# Mutational analysis of a nanobody against a DUF3850 protein

The target is a DUF3850 domain-containing protein from Bacillota.

Target sequence: MKEHSLKLRQPYYADVESGKKTFEIRKADRNYEVGDVLILEEVECANDLSYRFTGRNLLRRIVYITDFMQRAGYVVLGLEPYCDDYNVGSESLTTVDEVTAYDPHVDKV

Starting nanobody, numbered sequentially along the chain: QVQLQESGGGLVQAGGSLRLSCAASGRIPSNPVLAWFRQTPGKEREFVAAIRPPLGTTLYADSVKGRLTISRGNAKNTVSLQMNVLKPDDTAVYYCAASRTYNEEDYAYWGQGTQVTVSS

This is the structural model for those sequences.
Amino acid sequence: MKEHSLKLRQPYYADVESGKKTFEIRKADRNYEVGDVLILEEVECANDLSYRFTGRNLLRRIVYITDFMQRAGYVVLGLEPYCDDYNVGSESLTTVDEVTAYDPHVDKV
Amino acid sequence: QVQLQESGGGLVQAGGSLRLSCAASGRIPSNPVLAWFRQTPGKEREFVAAIRPPLGTTLYADSVKGRLTISRGNAKNTVSLQMNVLKPDDTAVYYCAASRTYNEEDYAYWGQGTQVTVSS
Repeated sequence: MKEHSLKLRQPYYADVESGKKTFEIRKADRNYEVGDVLILEEVECANDLSYRFTGRNLLRRIVYITDFMQRAGYVVLGLEPYCDDYNVGSESLTTVDEVTAYDPHVDKV
Repeated sequence: QVQLQESGGGLVQAGGSLRLSCAASGRIPSNPVLAWFRQTPGKEREFVAAIRPPLGTTLYADSVKGRLTISRGNAKNTVSLQMNVLKPDDTAVYYCAASRTYNEEDYAYWGQGTQVTVSS
């Protein structure tokens, strides 16, 4: 089981956070496998070449992978929520950054 | 603001052990990478160890492998460094650090440091 850190623009981050968006379409520039964990890092984008990490991220587990009818080199990753078992007994390490969320103004990644 | 507070430093004889702790508070990034660095006077800060939250994957500097162990504490936003078989060369100020990203070289938040002194 591997972990993959991926950037996710604010509008799509909000959709994943709410449970509305349950997939990612990504270039297969790394070896994705079912069971791997994604760290989806929220970014605020000024333009195509400029972004800033907000400090928020989400954890998701890959449960399905397909490249059916995708452009060459792209995959669809089906996702489910991932709970970090490492700190189950000591409460979440997150949540404070939720009060610093930025308005989502950028297009889907 | 993000605050990182180290504790557990002190004086110990060579061959001894210490356990350092770091507690993070304030507006902490989600699931941060947590790390320890150390610095001796006249030298640049040296990476010691890091732990990454989803899987608890650890990374160590070669100079400390097998002697120092990083772990996440039971309390929220806490990380520890277990230091065994201490040598005089381990004498330094130890800093806790937290990343904004999963790039280990991009540590945005730092503690004040705790002195560790290993006497022969």

All structures and mutation effects come from computational prediction rather than measurement.

## 1. R100K

R100K replaces an arginine in the nanobody's CDR3 that rests against target Phe53. The mutation is computed to be roughly neutral, and the starting design remains the parent sequence. In a shifted pose, Lys100 hydrogen-bonds to the backbone of target Phe53 and lies along Phe53, Thr54 and Gly55. Either long, positively charged side chain appears to serve here.

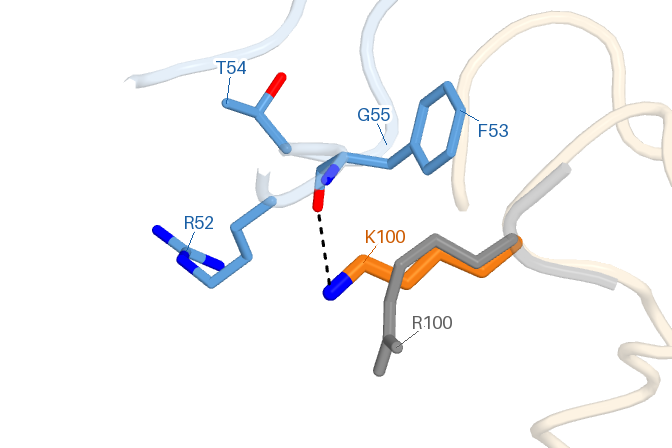
R100K beside target Arg52, Phe53, Thr54 and Gly55, with the old side chain in gray, the new one in orange and target residues in blue. Throughout, dashed lines are the polar contacts of just the one model drawn; the text counts only contacts that most of the models share.

## 2. Y107F

Y107F removes the hydroxyl from a CDR3 tyrosine that has no consistent contact with the target. Predicted stability is essentially unchanged, so Tyr107 stays. Phe107 also remains out of contact, which probably explains the tolerance, although the pose shifts and nanobody Tyr102 meets target Glu41.

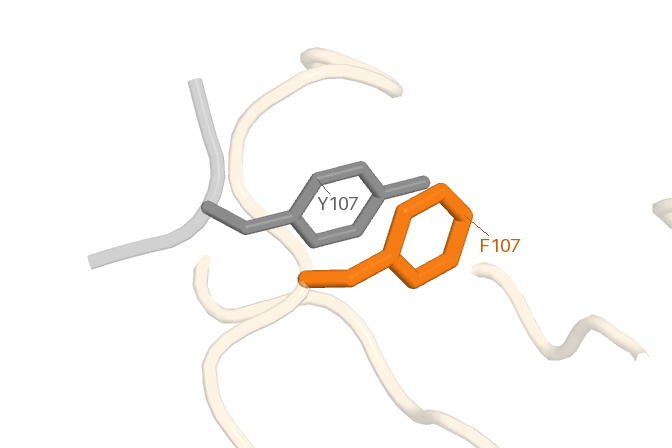
Y107F, with no target residue near enough to be drawn.

## 3. G26P and P53M

G26P alters a CDR1 glycine with no steady partner, and P53M replaces a CDR2 proline that grazes target Asp84 and Tyr86. The modelled interface deteriorates, and the pair is dropped. The model cannot place this variant reliably. Adding one proline and removing another may disturb both loops, but the effects cannot be separated.

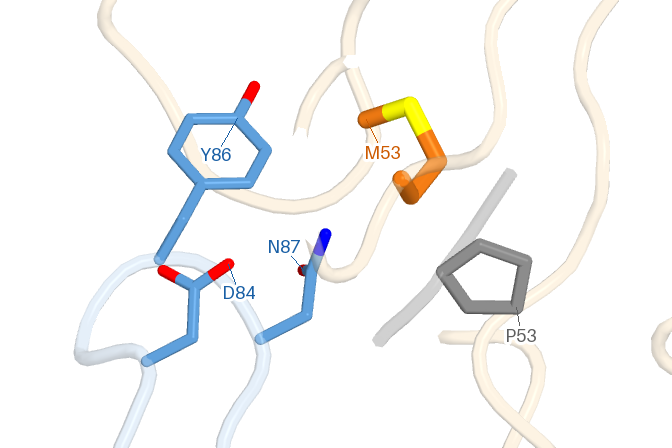
P53M with target Asp84, Tyr86 and Asn87.

## 4. Y102W

Y102W enlarges a CDR3 aromatic residue that sits against target Ser5 and Ile39. The mutation is predicted to stabilize the complex and enters the parent sequence.

Trp102 lies against target Glu3 and hydrogen-bonds to it, suggesting that the broad indole ring and its NH donor suit this glutamate. The pose also shifts: nanobody Arg52 reaches target Ile39, and Leu55 meets target Val37 and Tyr82. Nanobody Pro29, Pro54 and Thr101 lose their packing against target Gly55, Ile39 and Phe53, respectively. Part of the benefit may come from this reseating.

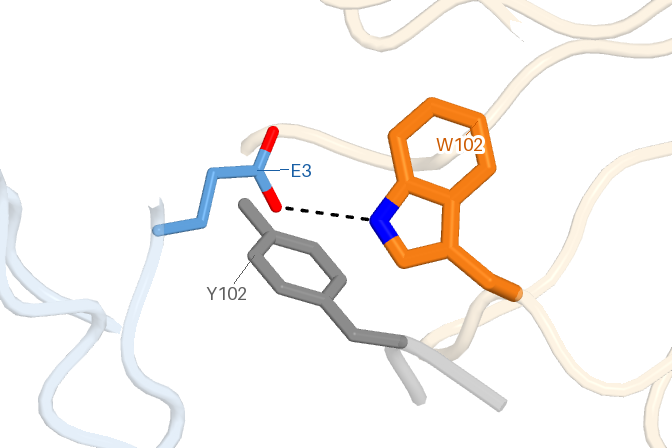
Y102W beside target Glu3, with the old binder superimposed on the new pose.

## 5. R27W

R27W replaces a CDR1 arginine in marginal contact with target Thr94. The change is computed to be strongly unfavorable, and Arg27 is retained. No dependable binding arrangement emerges. The slight original contact does not explain so large an effect, though a rigid indole may fit poorly where a flexible, charged chain is tolerated.

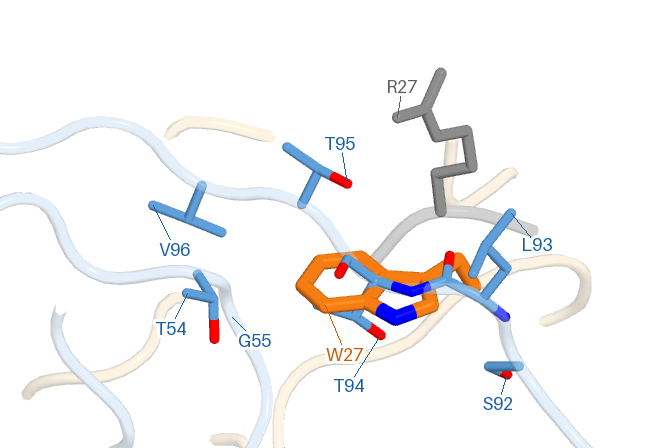
R27W overlaid on the earlier pose, near target Thr54, Gly55 and Ser92 through Val96.

## 6. S30D, P54A and S99G

S30D changes a CDR1 serine whose backbone hydrogen-bonds to target Gly55 and Asn57 as it lies along Arg56 and Asn57. P54A replaces a CDR2 proline that contacts target Leu59 and bonds through its backbone to Tyr82. S99G affects a CDR3 residue without a steady contact. Together they improve the modelled interface, and all three are carried forward.

Asp30 keeps the backbone bonds and adds one to the backbone of target Asn57, plausibly because a carboxylate is a good acceptor for a main-chain NH. Ala54 only brushes the target, and in the shifted pose nanobody Arg72 loses its salt bridge to target Asp84. The added bond may help, but no single mutation can be credited.

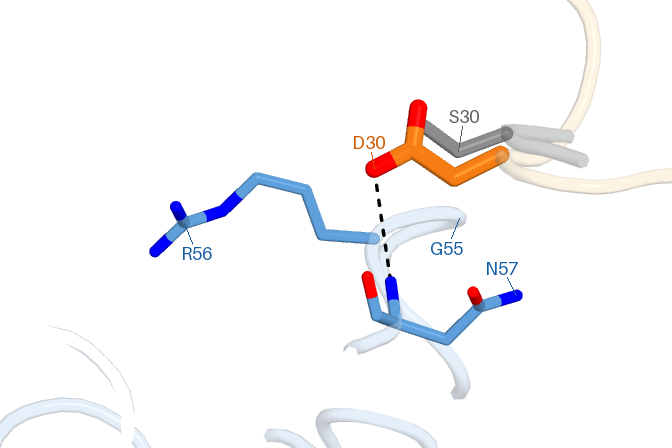
S30D with target Gly55, Arg56 and Asn57, the old binder superimposed on the new pose.

## 7. D30H, N31A and T101D

D30H replaces the aspartate bonded to target Gly55 and Asn57. N31A removes a CDR1 amide that hydrogen-bonds to target Asn57 and contacts Leu59, while T101D alters a CDR3 threonine just within reach of target Glu41. By the model, this variant is much less likely to bind, and it is discarded. Its position on the target is unresolved. Lost CDR1 hydrogen bonds and repulsion between Asp101 and target Glu41 are both possible causes.

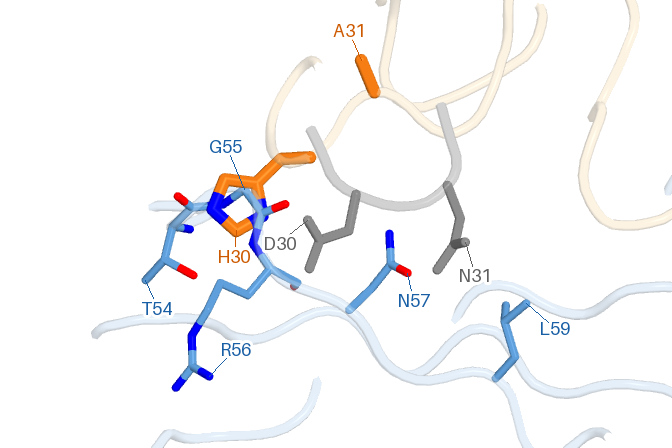
D30H and N31A overlaid on the earlier pose, with target Thr54 through Asn57 and Leu59.

## 8. D30R and E105D

D30R reverses the charge of the residue lying against target Arg56, and E105D shortens a CDR3 glutamate with no regular partner. The pair is predicted to destabilize the complex, leaving the parent sequence unchanged. In a shifted pose, Arg30 preserves the main-chain bonds to target Gly55 and Asn57 but loses the side-chain bond and the Arg56 contact. A positive charge probably suits that neighborhood poorly, although E105D may contribute.

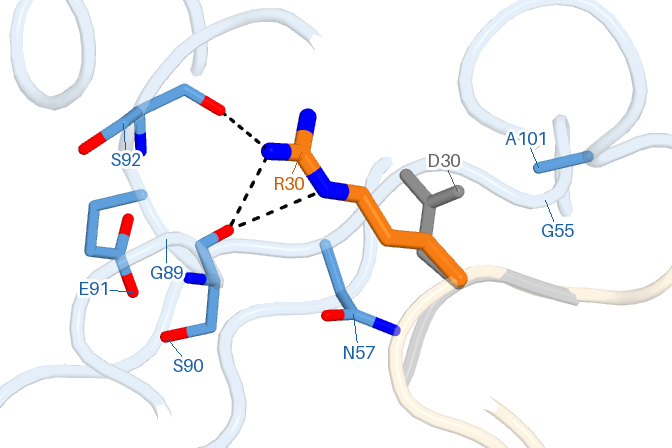
D30R with target residues including Gly55, Asn57 and Gly89 through Ser92, the old binder superimposed on the new pose.

## 9. P29R, T58V and R100N

P29R replaces a CDR1 proline that skims target Gly55, and T58V changes a CDR2 threonine without steady contacts. R100N removes an arginine that now forms a salt bridge with target Glu41 as well as touching Phe53. The combination is computed to be unfavorable and is not kept.

Arg29 takes over the salt bridge and rests on target Gly55, Val58 lightly meets target Thr94 and Thr95, and Asn100 disengages. Pairing with target Glu41 from CDR1 may not compensate for losing the CDR3 contact with Phe53.

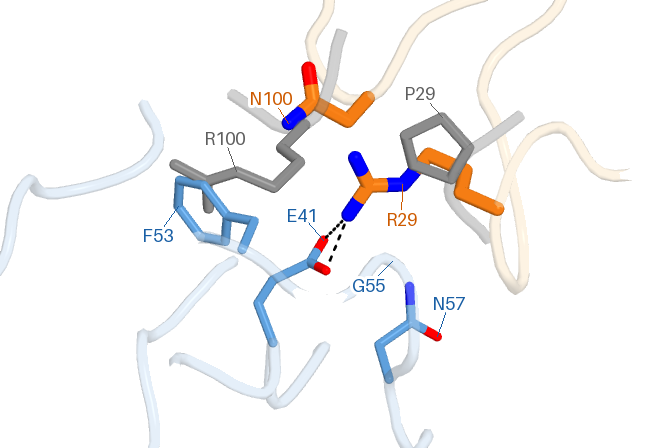
R100N and P29R with target Glu41, Phe53, Gly55 and Asn57.

## 10. N31W, L55I and T57S

N31W enlarges the asparagine that contacts target Asn57 and Leu59. In CDR2, L55I reshapes a leucine nestled among target Glu3, Val37, Ile39 and Tyr82, and T57S trims a threonine that hydrogen-bonds to target Glu3 and touches Val96. The modelled interface deteriorates sharply, so the parent sequence stands. No reliable contacts can be assigned. Trp31 is the most drastic substitution, but the branching of Ile55 could also spoil a close fit.

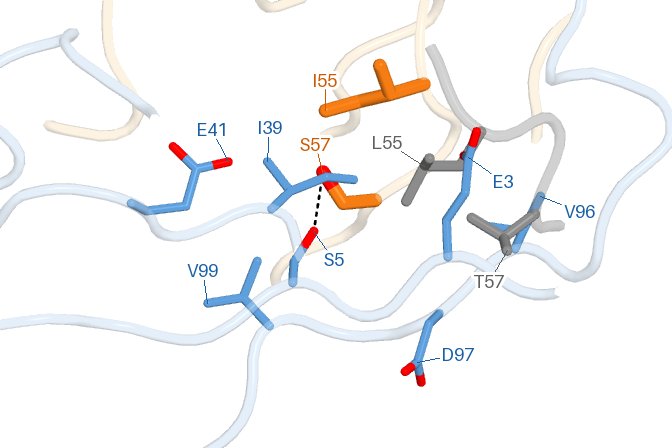
L55I and T57S with target residues including Glu3, Ile39 and Val96.

## 11. D30S, G56H and T57Y

D30S restores the original serine opposite target Gly55 through Asn57. G56H adds a side chain to a CDR2 glycine that grazes target Thr94, and T57Y replaces the threonine bonded to target Glu3. The model makes this variant less likely to bind, and it is set aside.

His56 bonds to the backbone of target Ser92, while Tyr57 bonds to that of target Met1 and covers Met1 through Glu3. Gains elsewhere include the salt bridge from nanobody Arg72 to target Asp84. However, positions 30 and 57 lose their side-chain hydrogen bonds to target Asn57 and Glu3, which may outweigh the added contacts.

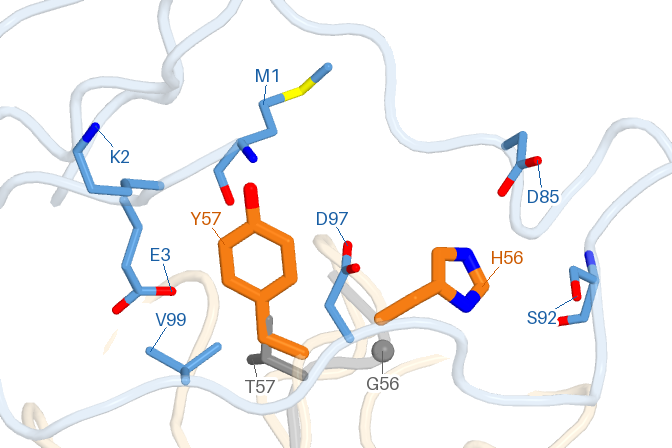
T57Y and G56H with target residues including Met1, Lys2, Glu3 and Ser92.

## 12. T57H and T101S

T57H replaces the threonine that contacts target Glu3 and Val96, and T101S trims the one at the edge of target Glu41. The pair is computed to be favorable and joins the parent sequence.

Like tyrosine, His57 lies along target Met1, Lys2 and Glu3 and bonds to the Met1 backbone, but it also preserves the hydrogen bond to Glu3. Its imidazole, with two ring nitrogens, may be well suited to serving both partners. Nanobody Arg72 gains a bond to the backbone of target Asp85. Ser101 has no steady contact, making His57 the likelier contributor, though it is not tested alone.

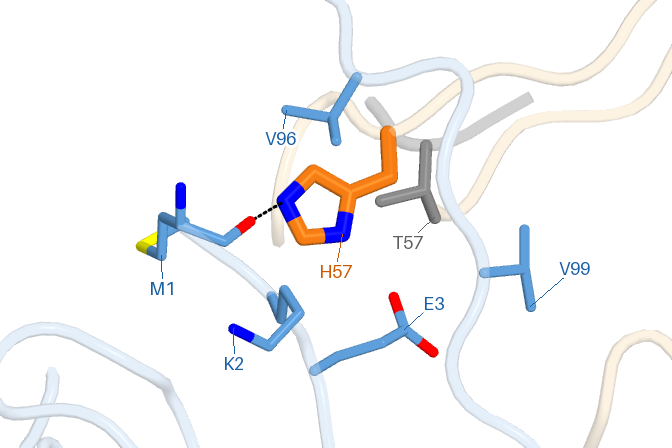
T57H with target Met1, Lys2, Glu3, Val96 and Val99.

## 13. P53R and T58D

P53R replaces the CDR2 proline now resting against target Tyr86, and T58D changes a threonine that brushes target Val96 and Asp97. These mutations are predicted to destabilize the complex severely, and neither is retained. The model finds no convincing placement. Arginine may disrupt a loop shape set by proline, and Asp58 may be repelled by target Asp97.

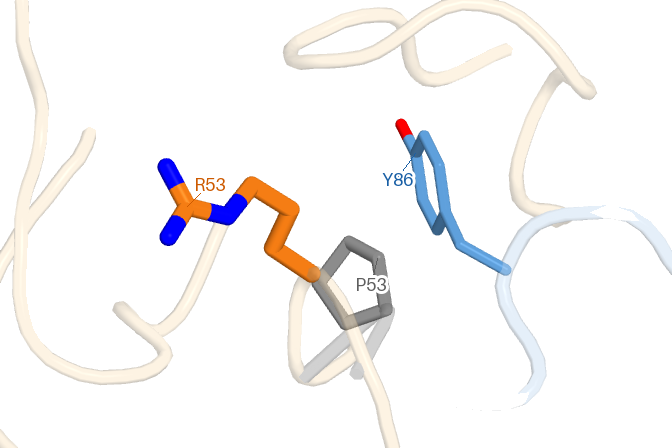
P53R overlaid on the earlier pose, beside target Tyr86.

## 14. N31D, L55F and G56D

N31D puts a charge on the residue bonded to target Asn57, and L55F enlarges the leucine against target Glu3, Val37 and Tyr82. G56D replaces the glycine bordering target Thr94 and Thr95. Binding becomes far less likely by the model, and the variant is rejected. Its docking is uncertain. The added carboxylates may be unwelcome on an already acidic target, and phenylalanine may overfill the leucine's site.

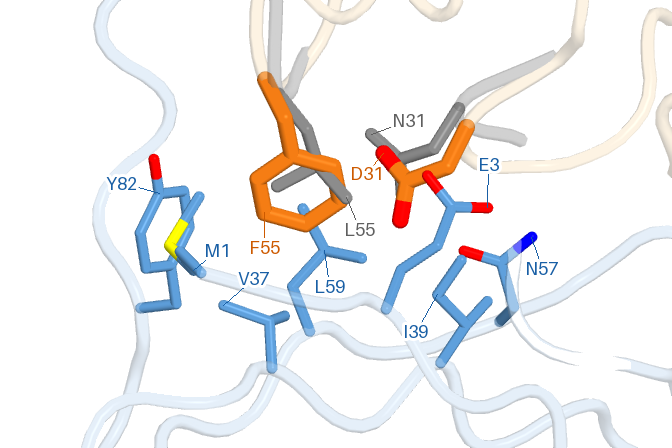
L55F and N31D overlaid on the earlier pose, with target residues including Val37, Asn57, Leu59 and Tyr82.

## 15. R52H and P53V

R52H replaces a CDR2 arginine that forms a salt bridge with target Glu3 and leans on Ile39. P53V changes the adjoining proline, which contacts target Tyr86. The modelled interface deteriorates markedly, and both original residues stay. No well-defined complex is predicted. Histidine, shorter and mostly neutral, is unlikely to sustain the salt bridge, and losing the proline may add to the cost.

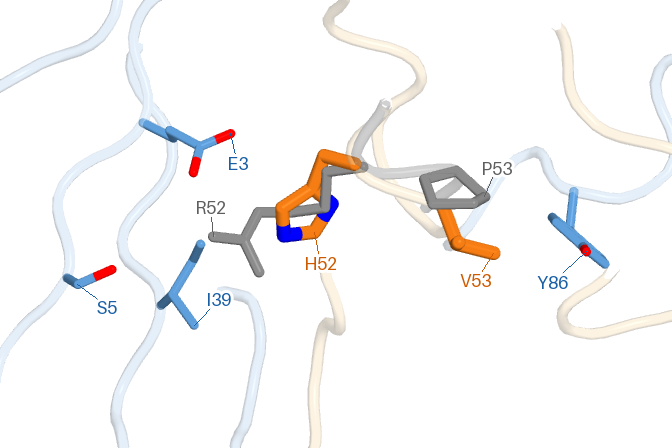
R52H and P53V overlaid on the earlier pose, with target Glu3, Ser5, Ile39 and Tyr86.

## 16. P29K and R52L

P29K replaces the proline in light contact with target Gly55, while R52L exchanges the arginine paired with target Glu3 for a hydrophobic residue. The result is computed to be highly unfavorable and is not carried forward. The variant's orientation cannot be established. Leucine cannot pair with a carboxylate, and the shared outcome with variant 15 suggests that nanobody Arg52 matters, although each variant also removes a proline.

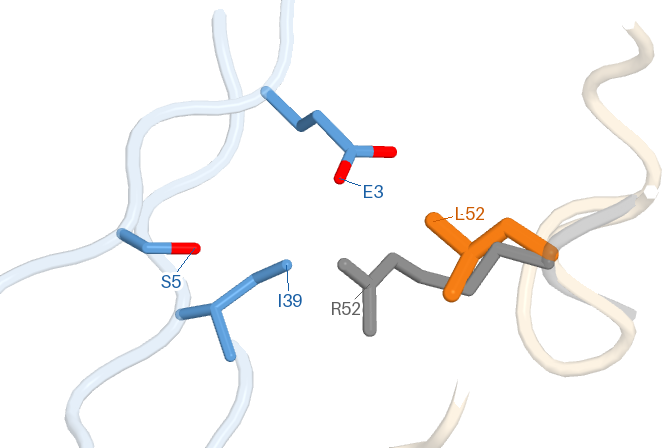
R52L overlaid on the earlier pose, with target Glu3, Ser5 and Ile39.

## 17. A54F

A54F enlarges the CDR2 alanine that lightly touches target Leu59, Tyr82 and Asp84. The mutation is predicted to destabilize the complex greatly, so alanine is kept. Phe54 does press against target Leu59 and Tyr82, but the pose shifts and nanobody Arg72 loses its bond to target Asp85. The ring probably gains local contact at the expense of the wider fit.

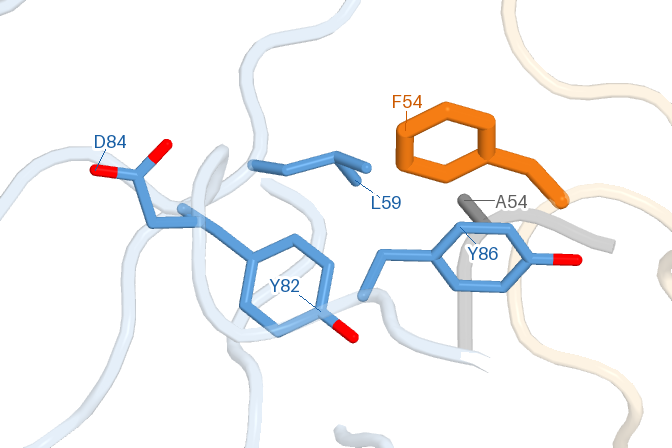
A54F with target Leu59, Tyr82, Asp84 and Tyr86.

## 18. D30I, L55V and H57N

D30I removes the carboxylate bonded to the backbone of target Asn57, and L55V shortens the leucine against target Glu3, Val37 and Tyr82. H57N replaces the ring spanning target Met1 through Glu3. By the model, the variant is much less likely to bind, and the parent sequence is retained. No trustworthy pose results. Each mutation could weaken an established contact, and their shares are unknown.

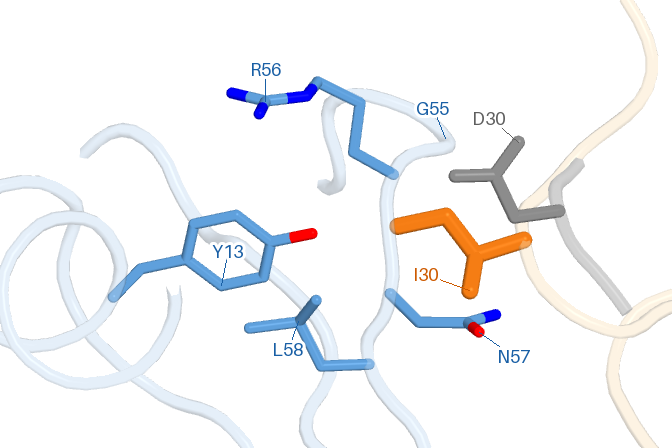
D30I overlaid on the earlier pose, with target Tyr13 and Gly55 through Leu58.

## Final design and interface preferences

The best design is variant 12, which carries S30D, P54A, T57H, S99G, T101S and Y102W. Its interface is modelled with confidence and is computed to be far more favorable than that of the starting nanobody.

Final sequence: QVQLQESGGGLVQAGGSLRLSCAASGRIPDNPVLAWFRQTPGKEREFVAAIRPALGHTLYADSVKGRLTISRGNAKNTVSLQMNVLKPDDTAVYYCAAGRSWNEEDYAYWGQGTQVTVSS

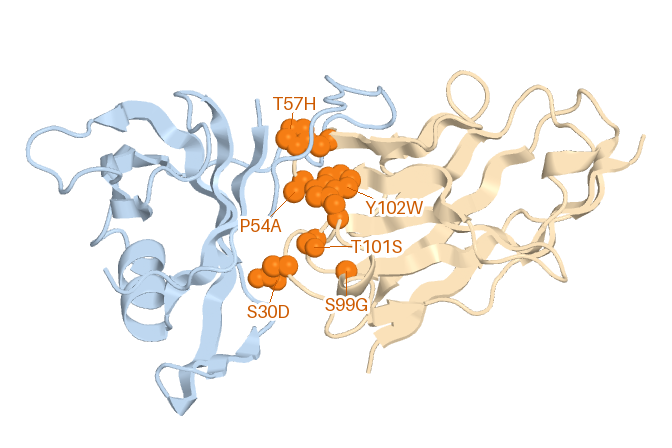
The final complex, with the target in pale blue, the nanobody in pale orange and side chains that differ from the start as orange spheres.

The predictions favor a binder that surrounds target Glu3 with a positive charge and hydrogen-bonding rings, supplied here by Arg52, His57 and Trp102. Of these, only the benefit of Trp102 is isolated by a single mutation. In CDR1, they favor short polar side chains, Asp30 and Asn31, that bond to the target's Gly55 to Asn57 segment. Nanobody Leu55 provides nonpolar contact with target Val37 and Tyr82, while Pro53 and framework residues Arg72 and Lys76 gather around target Tyr86. Position 100 appears to suit a long, basic side chain near target Glu41 and Phe53.

The clearest changes to avoid, by the model, are tryptophan at nanobody position 27 and phenylalanine at 54, where a small residue fits. Combined mutations also argue, less directly, against replacing nanobody Asp30, Asn31, Arg52, Pro53 or Leu55, and against adding carboxylates near the target's acidic residues. Overall, the predictions favor new contacts that leave the existing hydrogen bonds to target Glu3 and Asn57 intact.